# Shaping a minibinder against a mussel B box protein

The target is a B box-type domain-containing protein from *Mytilus edulis*.

Target sequence: MATNTLVCSICDLRHITSSSKHWCPECEEALCSDCIEHHSLSRATRSHKTIPISQYQSLPTFVTDIQQFCIYHNEKYQQYCMKHESPICYKCIKEHGKCSEVIPLEDVISEVKSSELFRDLEQRLKDGLGNIKRIQKDREDNFKTFQTQKKKITNEIDYIRMQIIQYLDKLKKIS

Starting binder: NDDEINRVIVKILQYALKIYILKWLVAISEGDKEKVREYKRKLLEIIAQYKKYAGELDEEVYKLLIIVISHPN

The predicted pose of the binder on its target:
Amino acid sequence: MATNTLVCSICDLRHITSSSKHWCPECEEALCSDCIEHHSLSRATRSHKTIPISQYQSLPTFVTDIQQFCIYHNEKYQQYCMKHESPICYKCIKEHGKCSEVIPLEDVISEVKSSELFRDLEQRLKDGLGNIKRIQKDREDNFKTFQTQKKKITNEIDYIRMQIIQYLDKLKKIS
Amino acid sequence: NDDEINRVIVKILQYALKIYILKWLVAISEGDKEKVREYKRKLLEIIAQYKKYAGELDEEVYKLLIIVISHPN
Repeated sequence: MATNTLVCSICDLRHITSSSKHWCPECEEALCSDCIEHHSLSRATRSHKTIPISQYQSLPTFVTDIQQFCIYHNEKYQQYCMKHESPICYKCIKEHGKCSEVIPLEDVISEVKSSELFRDLEQRLKDGLGNIKRIQKDREDNFKTFQTQKKKITNEIDYIRMQIIQYLDKLKKIS
Repeated sequence: NDDEINRVIVKILQYALKIYILKWLVAISEGDKEKVREYKRKLLEIIAQYKKYAGELDEEVYKLLIIVISHPN
């Protein structure tokens, strides 16, 4: 089944195609109008808040690609295992019980709230936005310089791609 | 060692970005101006830490920053 955030996840499981209207962050599911109504009535989900689906779809792809639930256990991630370079849920902890190199996600997230850094950041962002507008005007004048740098980076990527293709062709001939 | 720790912190900051951007959008949807301001502040703080540990803002995080600062509240 192809993933399509435009259709209701629940109706899709029932083999009914229905247009989604909202996204539920807590369930990580797209919901149609009827399923939103059920969502608001069910004891398990009535406290969940939703956002319009168009707002969710306007977010950068790296945000929408991040999963908050473990694909193996369907449980919320609670820690990050440095050894496996992956987030883990409480059922995964049972399997990784000997891994002493785990980081609680809640603790790290809570450490980023510094009011002094926030005030300083806000001022620098205000100044930076003004500088970005000036840089955008200058970029139109200096486009050739950036095209040269872009071409250099593109050539590097093309070289790496060709090396990967050549290596894969070698493996195919050997096998 | 420091590069490995920084990569882990950057990944965790990406999770924090998702959590707070969704909380921020919910608060906007509900018209809760106090939470809109609170979550905007947290998002900007997370982005600052992201830049510190990643060394730069990649294009997608920069796009998210513009979305956040462009909203009137």

All structures and binding outcomes here are computed predictions, with no measurements behind them.

## Helix 3 and the target's Pro60 loop

Problem: Binder Lys63, in helix 3, only grazes target Pro60. Does K63Q hurt binding?

Solution: Yes, it is predicted to hurt. Gln63 finds no lasting partner, and binder Glu60 loses its hydrogen bond to the target's Thr61 backbone, which may explain the decline.

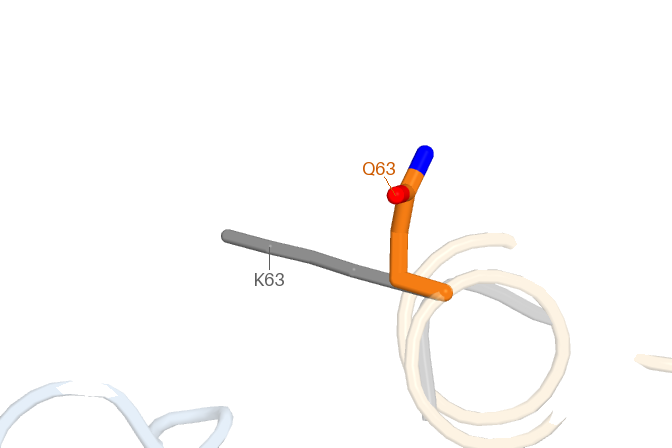
K63Q is overlaid with the old side chain gray and the new orange; target residues, otherwise blue, are too distant to appear. Each close-up shows one of several predicted models, with close polar atoms joined by dashes; the text counts only contacts that most of the models share.

Problem: Binder Leu25 rests on target Ile51 and Leu59, while binder Tyr62 and Lys63 make little or no contact. Are L25V, Y62V and K63M worth making?

Solution: Probably not; predicted binding falls sharply. Val25 trades target Leu59 for Gln55, the other two stay unengaged, and the Thr61 hydrogen bond disappears again. No single change can be blamed.

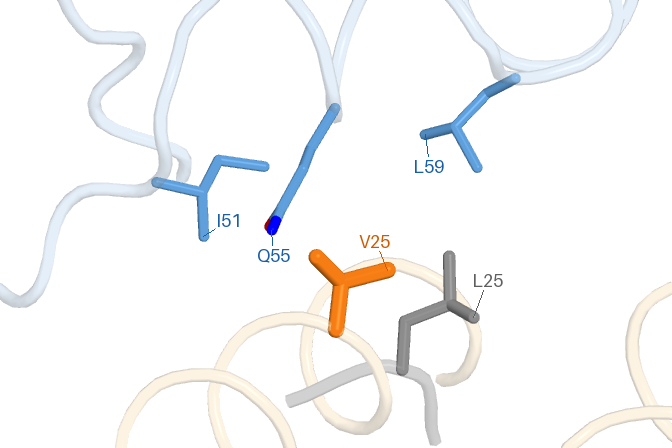
L25V is shown with target Ile51, Gln55 and Leu59.

Problem: Binder Val8 touches target Tyr80, binder Gln49 brushes target Val112, and binder Glu60 meets target Thr61 and Phe62. How would you rate V8I, Q49L and E60Q together?

Solution: Beneficial, the prediction says, and this variant becomes the parent sequence. Ile8 adds target Leu125 and Leu129, Leu49 reaches target Phe118, and Gln60 adds contact with target Pro60 and further hydrogen bonding to Thr61. Covering more hydrophobic surface probably helps, though the credit is shared.

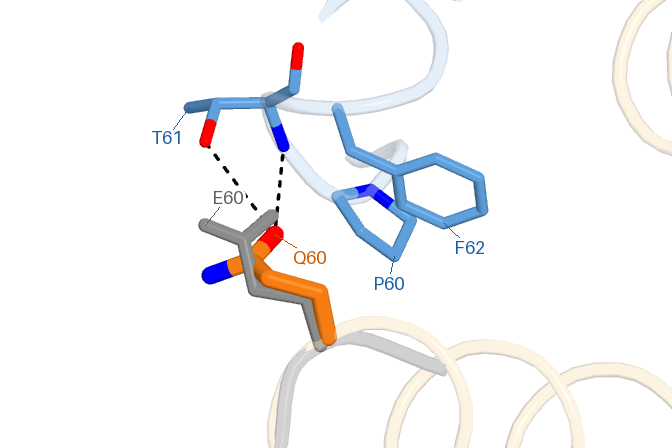
E60Q is overlaid beside target Pro60, Thr61 and Phe62.

## Helix 2 and the first half of helix 1

Problem: Binder Glu34, in helix 2, has no stable target contact. True or false: E34K would cost some binding.

Solution: False; predicted binding is retained. Lys34 is equally unengaged, presumably why reversing the charge matters little. The parent sequence stays.

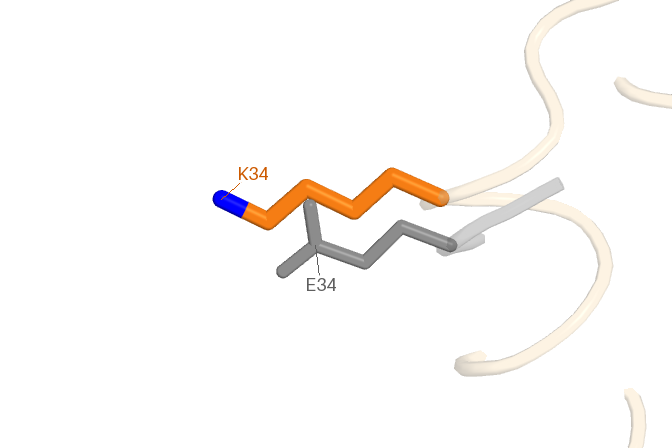
E34K is shown with no target residue near enough to draw.

Problem: Binder Glu4 forms a salt bridge with target Lys133. Is E4F an upgrade over the parent sequence?

Solution: Yes, a predicted upgrade, and it is carried forward. Phe4 lies against target Met82, Glu85 and Leu129. Burying its ring apparently outweighs losing both that bridge and one between binder Lys11 and target Glu85.

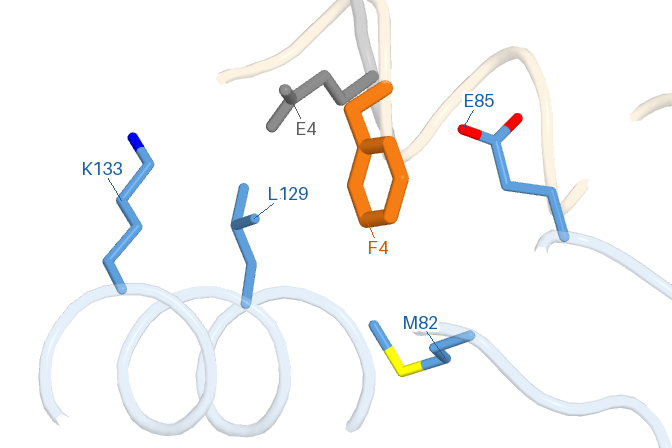
E4F is shown among target Met82, Glu85, Leu129 and Lys133.

Problem: Alongside Phe4's patch, binder Ile5 touches target Leu125 and Lys126, and binder Tyr15 touches target Ile66 and Pro87. What should we expect from F4E, I5V and Y15R?

Solution: Greatly diminished binding is predicted. The binder cannot be placed reliably, so its contacts are unknown. Putting charges against largely nonpolar surfaces is a plausible cause.

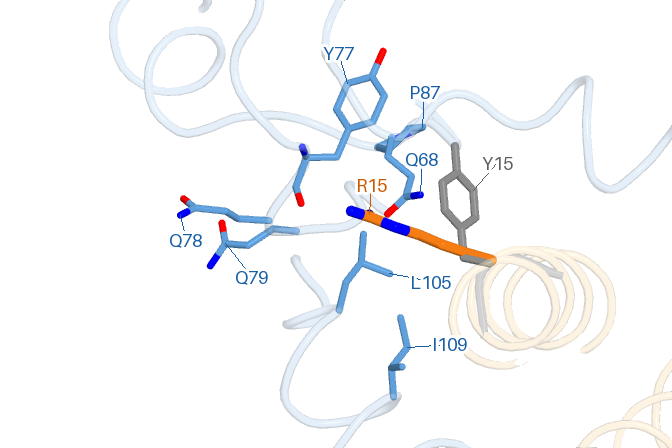
Y15R is laid onto the earlier pose near target Pro87, Leu105 and Ile109.

## The surface around target Leu59 and Phe62

Problem: Binder Leu13 meets target Phe118, and binder Leu25 meets target Ile51 and Leu59. Do L13V and L25I hurt binding?

Solution: Yes, in the prediction they do. Both positions keep their partners, but binder Ile21 loses target Leu59. Side chains branching close to the backbone may fit this helix less well.

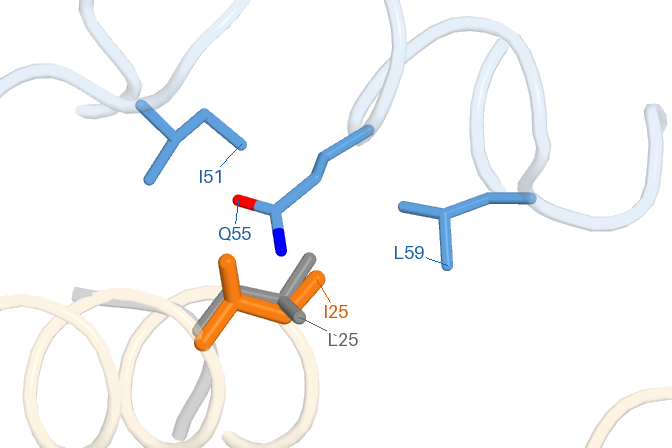
L25I is shown beside target Ile51, Gln55 and Leu59.

Problem: Binder Leu64 lies across target Pro60 and Phe62. Is L64M worth it?

Solution: Not for binding; no change is expected, and Leu64 stays. Met64 keeps only target Phe62, which seems sufficient for a similarly hydrophobic side chain.

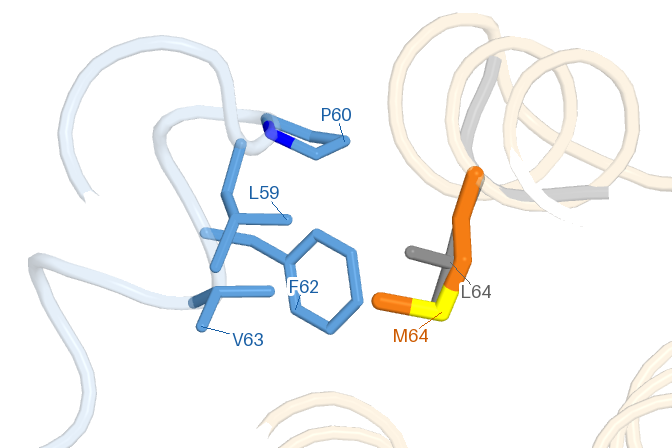
L64M is shown with target Leu59, Pro60, Phe62 and Val63.

Problem: Binder Ile9 contacts target Phe118, Glu122 and Leu125; binder Leu17 and Leu64 share target Phe62. How do I9E, L17K and L64I rate?

Solution: Very harmful, by prediction. No dependable bound arrangement emerges. The cost of burying new charges is a likely reason, but the changes are not separated.

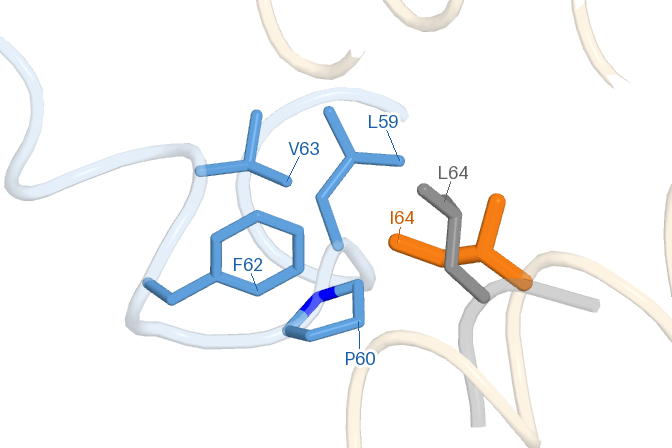
L64I is laid onto the earlier pose near target Pro60 and Phe62.

Problem: Binder Lys18 forms a salt bridge with target Glu28 and hydrogen bonds to the target's Val63 and Ile66 backbone. Binder Ile67 touches target Pro60. True or false: K18N with I67L would cost binding.

Solution: True, and the predicted loss is large. Of those polar links, Asn18 keeps only the bond to Val63, while Leu67 merely skims target Leu59. Asparagine probably lacks the reach and charge this site needs, though I67L may contribute.

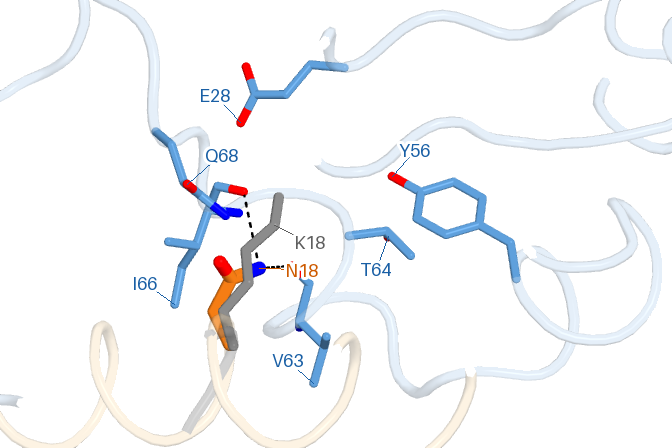
K18N is shown with target Glu28, Val63 and Ile66.

## The ends of helix 1

Problem: Binder Asn1 grazes target Leu129 and Lys133, binder Ile5 meets target Leu125 and Lys126, and binder Gln60 holds target Pro60 through Phe62. Are N1D, I5V and Q60E an upgrade?

Solution: No, a predicted sideways move, and they are not kept. Asp1 and Val5 lack persistent contacts, while Glu60 retains target Phe62 and the Thr61 backbone bond. The lost contacts appear dispensable here.

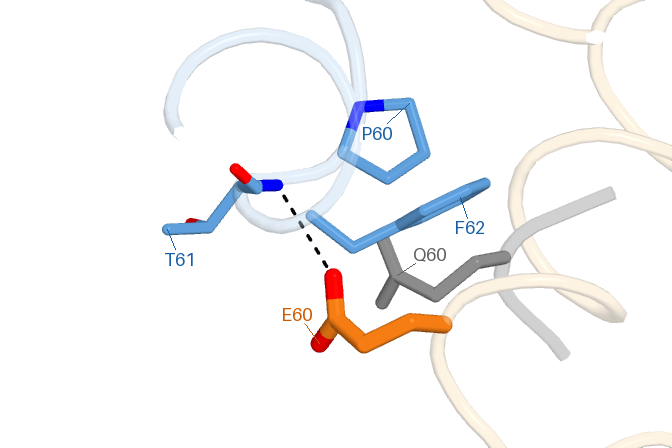
Q60E is shown against target Pro60, Thr61 and Phe62.

Problem: Binder Ser29 lightly brushes target Thr50, Ile51, Pro52 and Gln55. What is the expected outcome of S29F?

Solution: Probably unchanged binding, so the parent sequence stands. Phe29 reaches target His22 and Pro52, but binder Gln14 leaves target Phe62, perhaps cancelling any benefit.

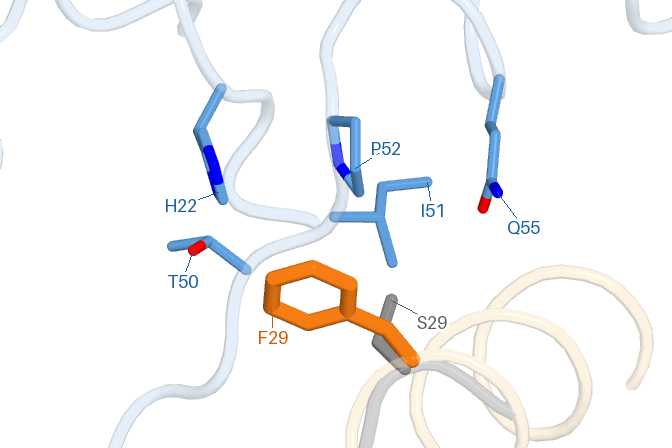
S29F is shown near target His22, Pro52 and Gln55.

Problem: Binder Ile8 sits against target Tyr80, Met82 and Leu125; binder Glu45 has no regular partner. Do I8L and E45P hurt binding?

Solution: Yes, predicted binding suffers. Leu8 keeps Tyr80 but exchanges the others for target Ile103, and binder Leu13 loses target Phe118. Proline may also distort helix 2, so either change could be responsible.

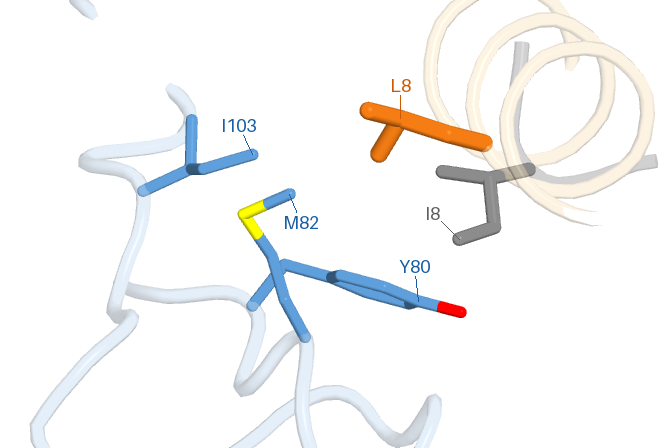
I8L is overlaid beside target Tyr80, Met82 and Ile103.

Problem: Binder Glu30 makes a salt bridge with target Lys49. Is E30V worthwhile?

Solution: Not for binding; no difference is expected, and Glu30 stays. Val30 hardly reaches Lys49, suggesting that this bridge adds little.

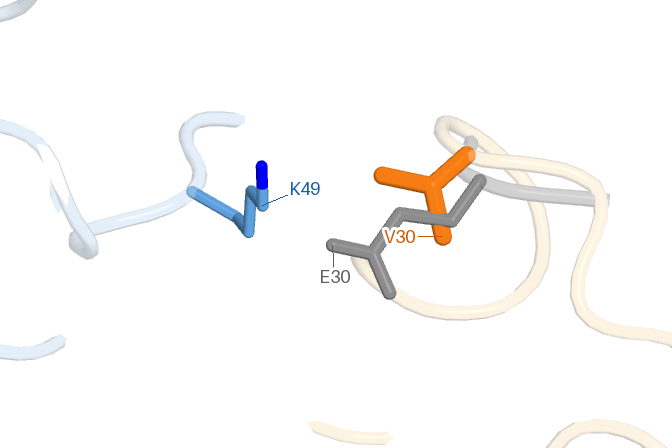
E30V is shown with target Lys49.

Problem: Binder Phe4, Ile5 and Gln60 still touch the target around Met82, Leu125 and Thr61, respectively. How would you rate F4E, I5V and Q60E?

Solution: Most likely harmful, as computed. Glu4 regains target Lys133 but gives up the ring's contacts; Val5 and Glu60 stay at their sites. The latter changes were tolerated alongside N1D, which points to F4E. The steeper fall when Y15R accompanied F4E and I5V also casts suspicion on that arginine.

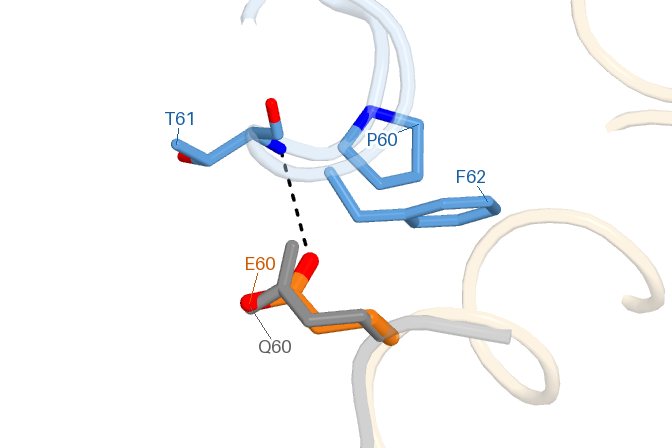
Q60E is shown beside target Pro60, Thr61 and Phe62.

Problem: Binder Ser29 only skirts the target near Pro52 and Gln55, and binder Lys42 holds no steady contact. True or false: S29N with K42Y would cost binding.

Solution: False; predicted binding improves, and both are kept. Asn29 touches target Pro52 and hydrogen-bonds to Gln55, while Tyr42 lies against target Lys113. Binder Tyr15 also shifts from target Ile66 to Leu105 and Ile109. Either change could supply the gain.

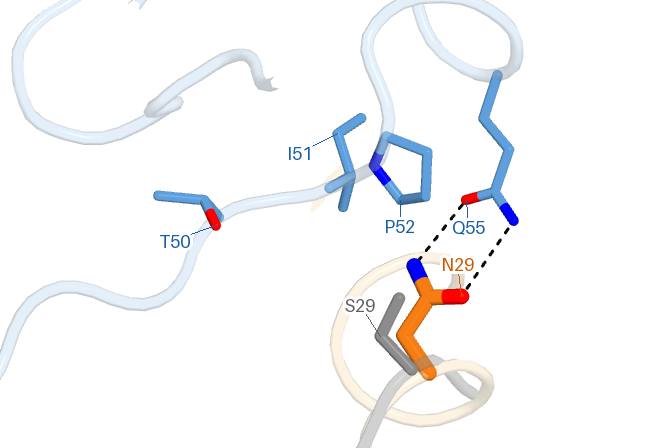
S29N is shown with target Thr50, Ile51, Pro52 and Gln55.

## The whole interface

The best design carries E4F, V8I, S29N, K42Y, Q49L and E60Q, and is predicted to bind far better than the start.

Final sequence: NDDFINRIIVKILQYALKIYILKWLVAINEGDKEKVREYKRYLLEIIALYKKYAGELDEQVYKLLIIVISHPN

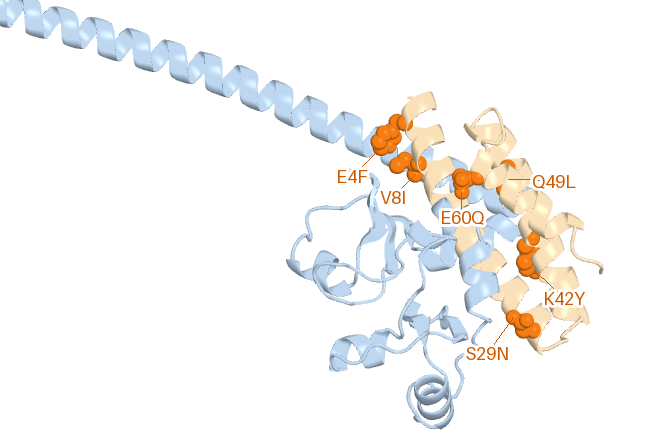
The final complex shows the target pale blue, the binder pale orange and the changed side chains as orange spheres.

The predictions favor a long hydrophobic face on binder helix 1: an aromatic ring at position 4 by target Met82 and Leu129, isoleucines at 8 and 9 by target Leu125, and leucines at 13, 17 and 25, with Tyr15 retained. Binder Leu49 and Leu64 extend that coverage over target Phe118 and Phe62.

Among polar contacts, they favor a long, positive Lys18 facing target Glu28 and a hydrogen bond from binder position 60 to the target's Thr61 backbone, with binder Lys63 left in place. Binder Asn29 and Tyr42 help as a pair.

They disfavor charges on the hydrophobic face, valine or isoleucine at 25, a short neutral residue at 18, and proline within helix 2, although these warnings rest largely on combined changes.